The target is the UPF0250 protein HKO88_09215 from a Xanthomonadales bacterium.

Target sequence: MASVNPPKNTQNEQETLFEFPCKFPVKAMGRDEKSLEALVTGIVLRHAELWMDEPVTTIPSSSGTYLSVTVTIEATSKPQLDRIYQDLTDCEQVLIAL

Starting nanobody, numbered sequentially along the chain: QVKLEESGGGLVQAGRSLRLSCAASEHTSDKYSMGWFRQAPGKERESVAVIRRSGGSTSYADSVKGRFTISRDNAKKTLYLQMNSLKPEDTAVYYCAARRYGTADWGSWGQGTQVTVSS

Backbone model:
């Protein structure tokens, strides 16, 4: 992260504070179904590439009801991230995108 | 799929430089991210450097940042790793690999080339 920061830290100053490219863990949560990891991975990788050799990870809840999928990418711009999160939000199987 | 062949490894004195090459059987610049990986004896293979598809960025492991440079020559279908200021800790078999865009897996690998850095 290079830039800091002069007018630091207000929510609407993010573009002046972001350092791209950067390592960015995209997380999506949904119900435990076999397709969730593949759906999330496919959505994210339409717009981005994995950060080096970072594996896609999936952590199930103890009950098996929910999954949290993490796809760690090289983020190259805010519009790229916005598009990823919009597509995740549009995916019915994704309950939360972080 | 794409076939990869590394060359340029060898024995080199610490502090010196070495350049690795990876010949690809097809053009890679618009379809693949390319990477260099290494595996030292008794250790797991680790990523060293990645260069993304045409116009894309490069990324490096912290242990090599500032010393190693990944590049490619698209006309020659060749990926390079310039390794400067080599240290004994850089001793490993170095592998070239390709990952098709839109996938998570490194699906093509070279055979590896040995780099040994002596004190």
């Amino acid at each position: 992260m290079a830039s800091v920061n002069p007018p630091k830290n207000t929510q609407n100053e993010q573009e002046t504070l972001f350092e791209f490219p950067c390592k960015f863990p995209v997380k999506a949560m949904g119900r435990d179904e076999k397709s969730l990891e593949a759906l999330v991975t496919g959505i994210v990788l339409r717009h981005a590439e994995l950060w080096m050799d970072e594996p896609v990870t999936t952590i199930p809840s103890s009950s098996g009801t929910y999954l949290s999928v993490t796809v760690t990418i090289e983020a190259t711009s805010k519009p790229q991230l916005d598009r990823i999160y919009q597509d995740l939000t549009d995916c019915e199987q994704v309950l939360i995108a972080l | 799929q794409v076939k990869l062949e590394e060359s340029g490894g060898g024995l080199v004195q610490a502090g010196r430089s070495l350049r690795l090459s990876c010949a690809a059987s097809e053009h890679t610049s618009d379809k693949y991210s390319m990477g260099w990986f290494r595996q030292a004896p008794g250790k797991e293979r680790e990523s060293v450097a990645v260069i993304r598809r045409s116009g894309g960025s490069t990324s490096y492991a912290d242990s090599v940042k500032g010393r190693f440079t990944i590049s490619r020559d698209n006309a020659k279908k060749t990926l390079y790793l310039q390794m400067n200021s080599l240290k004994p800790e850089d001793t490993a078999v170095y592998y070239c690999a390709a990952r098709r865009y839109g996938t998570a897996d490194w699906g093509s690998w070279g055979q590896g080339t040995q780099v040994t850095v002596s004190s």

Every structure and outcome here reflects how a computer model sees the interface, and none is a laboratory measurement.

## Design 1: positions 52 and 59

What happens if the binder's CDR2 takes two changes, arginine 52 to tyrosine and serine 59 to histidine?

Prediction: The design binds much better in the model and becomes the parent. Tyr52 gives up arginine's salt bridge to target Glu74, but still packs against Glu49 and Glu74 and extends its backbone hydrogen bonding from Leu50 to Met52. His59 keeps serine's packing on target Trp51 and Met52 and adds a hydrogen bond to Glu74. Both rings can pack and donate hydrogen bonds, which may suit this partly acidic surface, though their contributions cannot be separated. Target Asp53 also trades a hydrogen bond from binder Trp106 for one from Ser47.

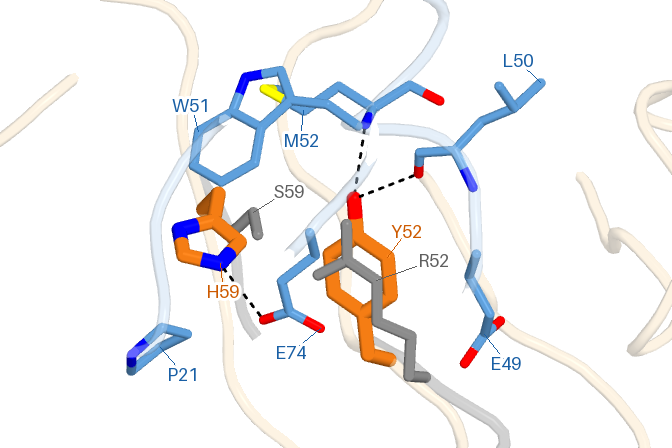
Arginine 52 to tyrosine and serine 59 to histidine near target Glu49, Leu50, Met52 and Glu74, with old side chains gray, new ones orange and target residues blue. Here and below, any dashes link polar atoms that lie close in one sampled model; the text goes by what most predictions agree on, which may be fewer bonds.

## Design 2: positions 52 and 102

How does the parent respond to tyrosine 52 to phenylalanine, with glycine 102 to methionine in CDR3?

Prediction: It is a poorer predicted binder. Phe52 still packs on target Glu49 and Glu74, but without a hydroxyl it loses the hydrogen bonds to the Leu50 and Met52 backbone. Gly102 only grazed target Leu45; Met102 rests against Arg46, while binder Tyr101 loses its hydrogen bond to that residue's backbone. Either loss could contribute.

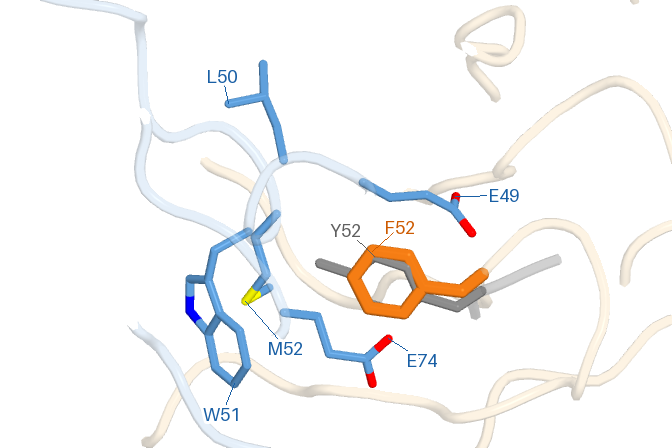
Tyrosine 52 to phenylalanine beside target Glu49, Leu50, Met52 and Glu74.

## Design 3: positions 99 and 103

What about two aromatics in CDR3, arginine 99 to tryptophan and threonine 103 to tyrosine?

Prediction: The pair is computed to be very unfavorable. In the parent, Arg99 hydrogen bonds to the backbone of target Leu50 and Met52 and packs on Leu50, while Thr103 only brushes Leu45. The variant has no reliable placement, so its contacts are unknown. Losing arginine's long, flexible hydrogen bond donor is one possible cause.

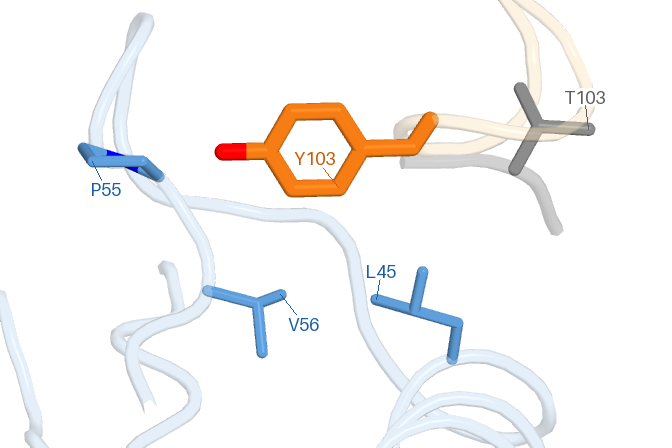
Threonine 103 to tyrosine near target Leu45, Pro55 and Val56, with the variant laid onto the parent's pose.

## Design 4: positions 53 and 59

Suppose CDR2 takes arginine 53 to lysine and histidine 59 to tyrosine: what follows?

Prediction: The modelled interface deteriorates sharply. Tyr59 packs on target Trp51, Met52 and Glu74 but lacks histidine's hydrogen bond to Glu74. Position 53, previously at the fringe of target Glu49, now bonds to it through the binder's backbone, and binder Tyr101 lets go of the Arg46 backbone. Extra packing apparently does not replace the lost polar contacts.

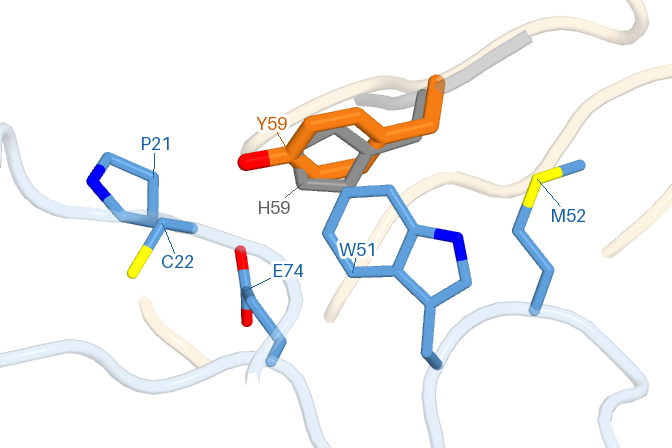
Histidine 59 to tyrosine among target Pro21, Trp51, Met52 and Glu74.

## Design 5: positions 50 and 52

What comes of valine 50 to methionine, in CDR2, together with tyrosine 52 to phenylalanine?

Prediction: This design is predicted to bind far worse. Met50 packs on target Met52 as valine did, gaining no new partner for its length. Phe52 adds contact with target Trp51 but again loses the backbone hydrogen bonds, which points tentatively to the missing hydroxyl.

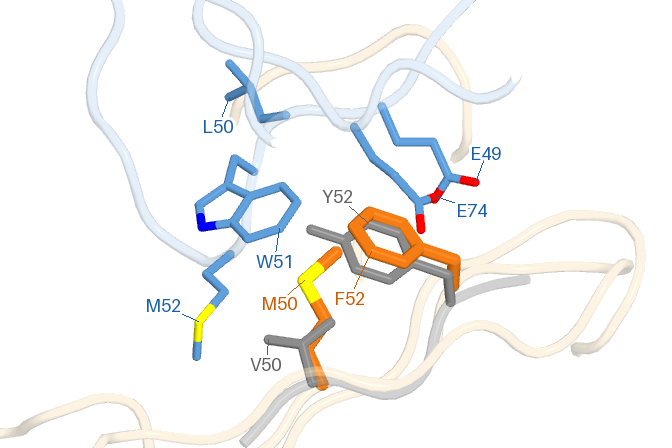
Tyrosine 52 to phenylalanine and valine 50 to methionine near target Leu50, Trp51 and Met52.

## Design 6: positions 59 and 104

How do histidine 59 to arginine and, in CDR3, alanine 104 to glycine fare?

Prediction: Together they are predicted to be very harmful. Arg59 keeps the packing on target Trp51 and Met52, turns the Glu74 hydrogen bond into a salt bridge, and packs on Pro21 while bonding to its backbone. Gly104 loses alanine's faint touch on target Thr41. These contacts do not explain the outcome, although glycine might loosen CDR3.

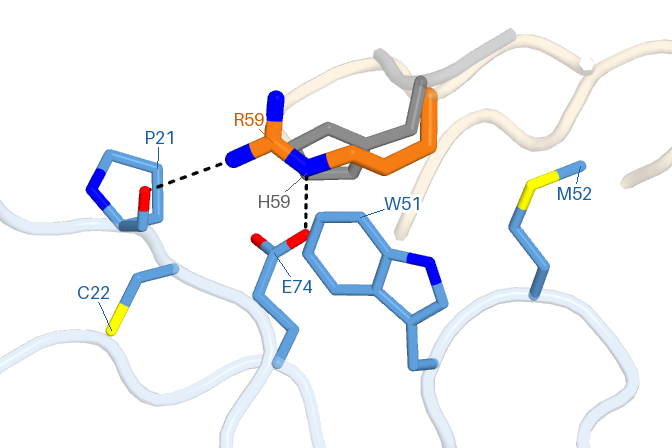
Histidine 59 to arginine among target Pro21, Trp51, Met52 and Glu74.

## Design 7: positions 33 and 50

What is the effect of serine 33 to threonine in CDR1, combined with valine 50 to proline?

Prediction: The result is a much poorer predicted binder. Thr33 preserves serine's hydrogen bond to target Glu49, Pro50 still packs on Met52, and the backbone of binder Arg53 gains a bond to Glu49. The contacts offer no explanation, but proline lacks a backbone NH and may distort the start of CDR2.

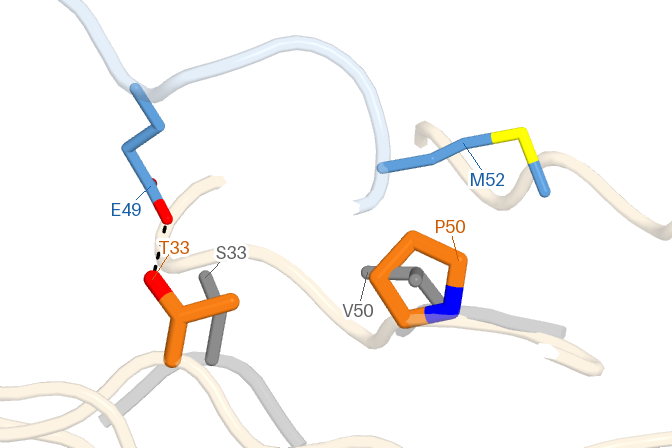
Serine 33 to threonine and valine 50 to proline beside target Glu49 and Met52.

## Design 8: positions 52 and 101

Where do tyrosine 52 to serine and, in CDR3, tyrosine 101 to phenylalanine lead?

Prediction: The modelled interface deteriorates greatly. Ser52 hydrogen bonds to target Glu74 but loses tyrosine's packing and backbone bonds, presumably because it is too short. Phe101 exchanges a bond to the target Arg46 backbone and packing on Glu49 for packing on Arg46, His47 and Ala48. The binder shifts, its Ser47 leaving target Asp53 and its Ser57 losing the bond to Glu74.

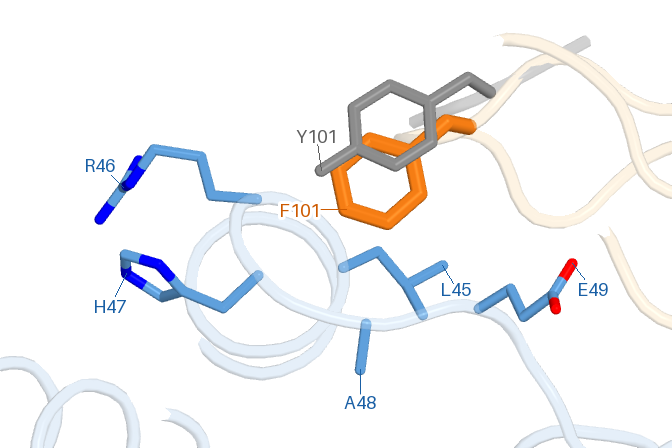
Tyrosine 101 to phenylalanine beside target Arg46, His47, Ala48 and Glu49.

## Design 9: positions 102 and 106

What if CDR3 takes glycine 102 to aspartate and tryptophan 106 to histidine?

Prediction: The changes are computed to be strongly unfavorable, and the binder finds no dependable position. The parent's Gly102 only skims target Leu45, and Trp106 only skims Met52 and Asp53, so lost contacts explain little. These residues may shape CDR3, or the added negative charge may clash with the acidic target.

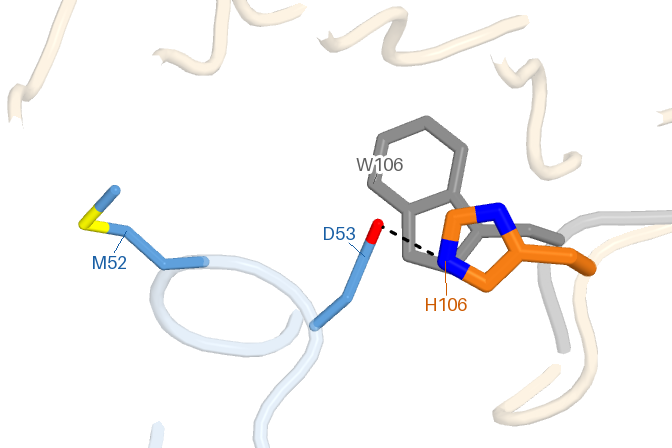
Tryptophan 106 to histidine near target Met52 and Asp53.

## Design 10: positions 50 and 54

How does CDR2 respond to valine 50 to phenylalanine and serine 54 to leucine?

Prediction: The design is predicted to bind much worse. Phe50 still meets target Met52, and Leu54 packs on Ala48 and Glu49 where serine hardly reached Glu49. But the binder moves: its Tyr52 loses the bond to the Leu50 backbone, His59 loses its bond to Glu74, and Ser47 stops packing on Asp53. The added bulk may push these partners out of alignment.

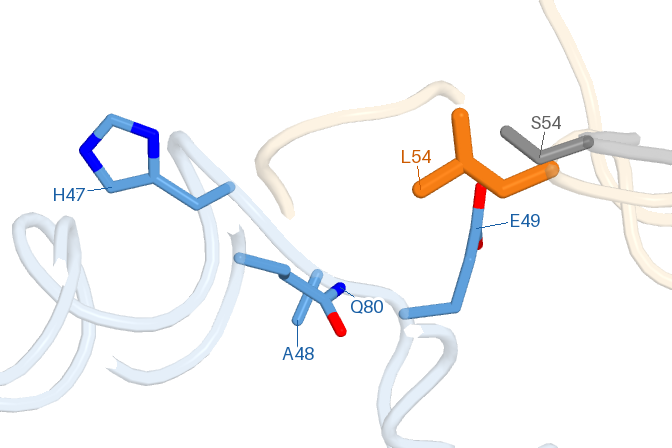
Serine 54 to leucine near target His47, Ala48, Glu49 and Gln80.

## Design 11: positions 33 and 101

What happens when serine 33 to threonine is paired with tyrosine 101 to phenylalanine?

Prediction: The modelled interface improves, and this design becomes the parent. Thr33 keeps the hydrogen bond to target Glu49. Phe101 stays against Glu49 and packs on the helix residue Arg46 instead of bonding to its backbone, while binder Arg53 gains a salt bridge to Glu49. Both changes appeared in designs 7 and 8, which suggests that Pro50 and Ser52 were the likelier problems there.

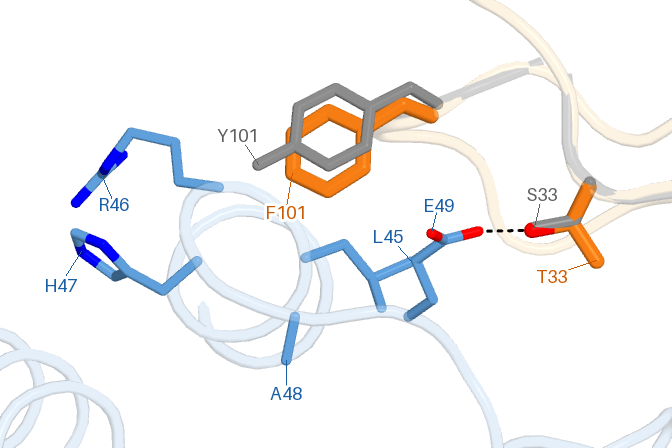
Tyrosine 101 to phenylalanine and serine 33 to threonine near target Arg46 and Glu49.

## Design 12: positions 52 and 101

How does this parent take tyrosine 52 to phenylalanine with phenylalanine 101 to arginine?

Prediction: The pair is predicted to be highly harmful. Phe52 retains its packing but loses the bonds to the target's Leu50 and Met52 backbone. Arg101 finds no lasting partner in place of the ring's packing on target Arg46 and Glu49, perhaps because Arg46 repels it. Binder Arg53 gains packing on Glu49, apparently too little to compensate.

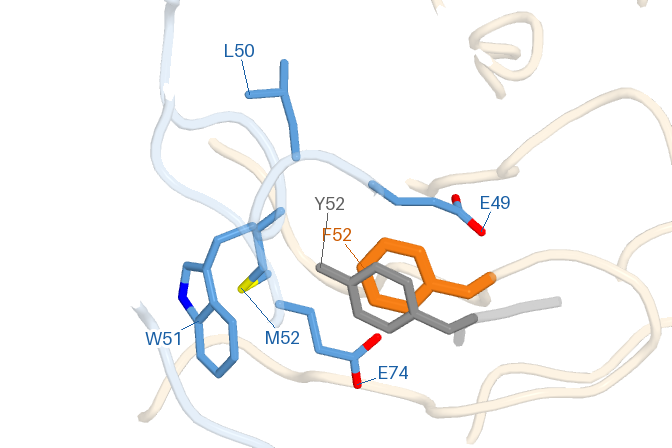
Tyrosine 52 to phenylalanine beside target Glu49, Leu50, Met52 and Glu74.

## Design 13: positions 101 and 106

What follows from phenylalanine 101 to tyrosine and tryptophan 106 to serine?

Prediction: This is a far poorer predicted binder. Tyr101 recovers its bond to the target Arg46 backbone, while Ser106 loses tryptophan's light contact with Met52 and Asp53. The binder shifts, breaking the bonds from its Tyr52 and Arg99 to the Leu50 backbone and from His59 to Glu74. Since earlier parents carried Tyr101, the likelier cause is losing Trp106, which may brace CDR3.

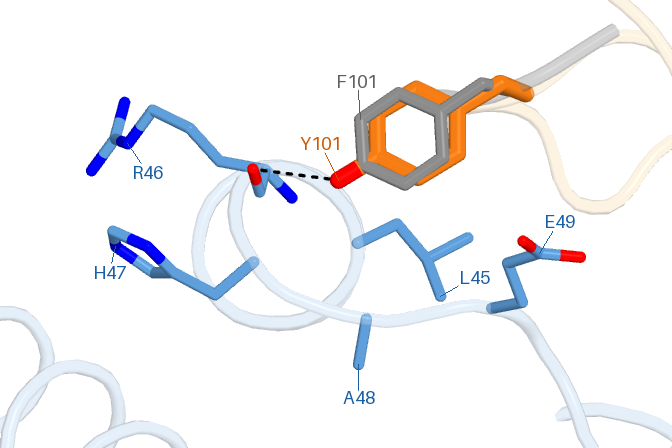
Phenylalanine 101 to tyrosine beside target Leu45, Arg46 and Glu49.

## Design 14: positions 50 and 99

What do valine 50 to proline and arginine 99 to leucine do together?

Prediction: They are computed to be very unfavorable, leaving no trustworthy model of the complex. The parent's Val50 packs on target Met52, and its Arg99 bonds to the Leu50 and Met52 backbone, which a leucine side chain cannot do. Proline is already suspect, so either change could be responsible.

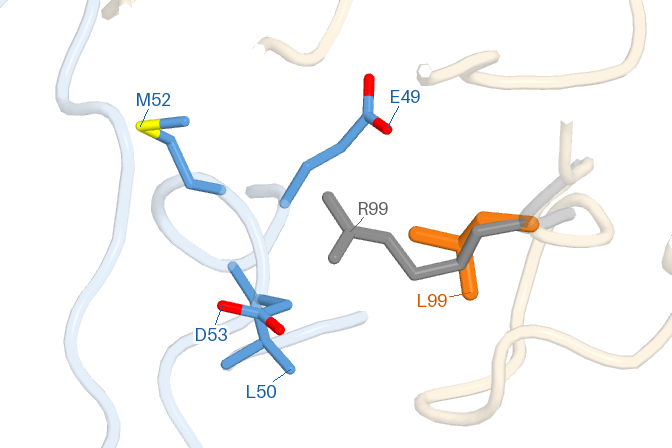
Arginine 99 to leucine near target Glu49, Leu50 and Met52, with the variant laid onto the parent's pose.

## Design 15: positions 52 and 53

What about tyrosine 52 to phenylalanine alongside arginine 53 to lysine?

Prediction: The design is predicted to bind far worse. Phe52 once more lacks the bonds to the target backbone. Lys53 keeps the positive charge, yet arginine's salt bridge to target Glu49 fades to a marginal touch, and binder Phe101 comes off Arg46. Charge alone may not substitute for arginine's reach and shape.

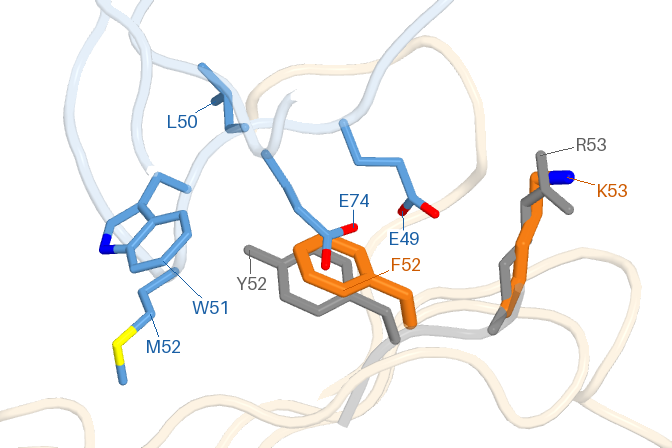
Tyrosine 52 to phenylalanine and arginine 53 to lysine near target Glu49, Leu50, Met52 and Glu74.

## Design 16: positions 53 and 99

How do arginine 53 to histidine and arginine 99 to valine turn out?

Prediction: The modelled interface deteriorates severely, with no convincing placement for the binder. The changes remove the arginine that pairs with target Glu49 and the one that grips the Leu50 and Met52 backbone. Shorter, largely uncharged side chains probably cannot fill these roles.

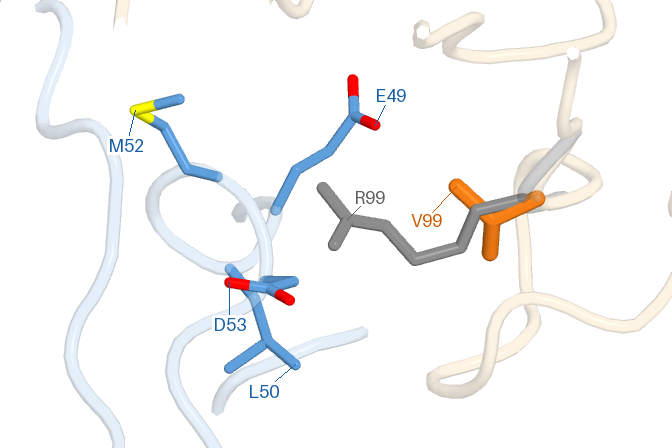
Arginine 99 to valine near target Glu49, Leu50 and Met52, with the variant laid onto the parent's pose.

## Design 17: positions 100 and 103

What if CDR3 takes arginine 100 to glutamate and threonine 103 to serine?

Prediction: The design is a better predicted binder and becomes the parent. Position 100 has no steady target partner before or after, and Ser103 grazes target Leu45 as threonine did. The gains lie elsewhere: binder Arg99 forms a salt bridge with Glu49, and His59 adds packing on Pro21 and Glu74. The effect seems indirect, perhaps a settling of CDR3, and neither change can be credited alone.

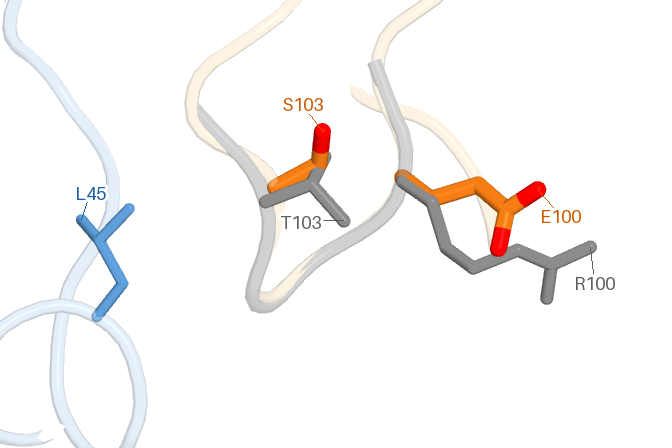
Threonine 103 to serine and arginine 100 to glutamate, with target Leu45.

## Design 18: positions 33 and 50

What is the outcome of threonine 33 to aspartate with valine 50 to leucine?

Prediction: The pair is predicted to be very harmful. Asp33 loses threonine's hydrogen bond to target Glu49, plausibly because the like charges repel. The binder docks differently, with Leu50 faintly touching target Leu98 where valine had packed on Met52.

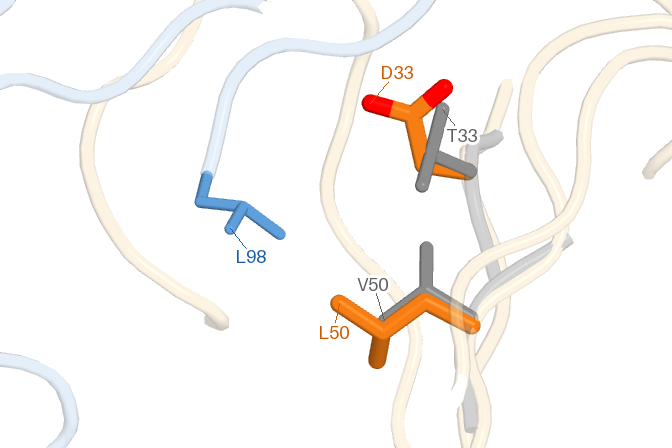
Valine 50 to leucine and threonine 33 to aspartate with target Leu98, the old binder laid onto the new pose.

## What the target wants

Design 17 is the best overall, with a confidently modelled interface, and is predicted to bind far better than the start. It carries Thr33, Tyr52, His59, Glu100, Phe101 and Ser103.

Final sequence: QVKLEESGGGLVQAGRSLRLSCAASEHTSDKYTMGWFRQAPGKERESVAVIYRSGGSTHYADSVKGRFTISRDNAKKTLYLQMNSLKPEDTAVYYCAAREFGSADWGSWGQGTQVTVSS

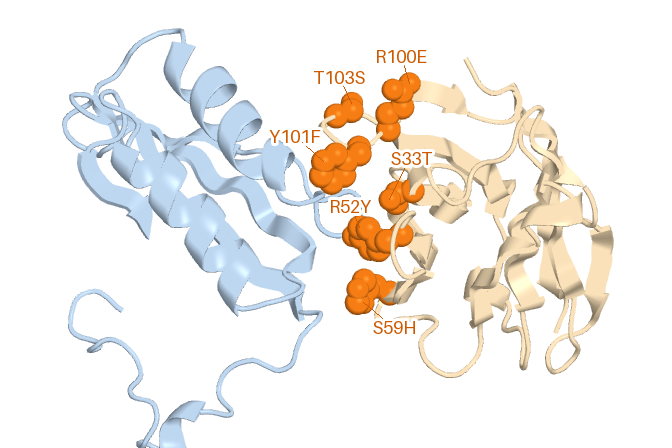
The final complex, target pale blue and binder pale orange, with side chains that differ from the start as orange spheres.

The predictions favor a binder that grips the target loop from Glu49 to Asp53 and the strand residue Glu74. Target Glu49 takes a small hydroxyl at binder position 33 and arginines at 53 and 99. The backbone of Leu50 and Met52 takes hydrogen bonds from binder Tyr52 and Arg99, while Glu74 takes them from Ser57 and His59, whose ring also packs on Pro21, Trp51 and Met52. Compact binder Val50 rests on Met52, framework Phe37 and Ser47 hold Asp53, and an aromatic ring at 101 covers the stretch from Arg46 to Glu49.

Because changes came in pairs, each warning is an inference. The predictions disfavor losing the Tyr52 hydroxyl, replacing Arg53, Arg99 or His59, putting proline or a larger residue at 50, and placing an acid at 33 facing target Glu49. They also favor keeping Trp106, despite its scant contact. Added packing or a new salt bridge does not by itself ensure better predicted binding.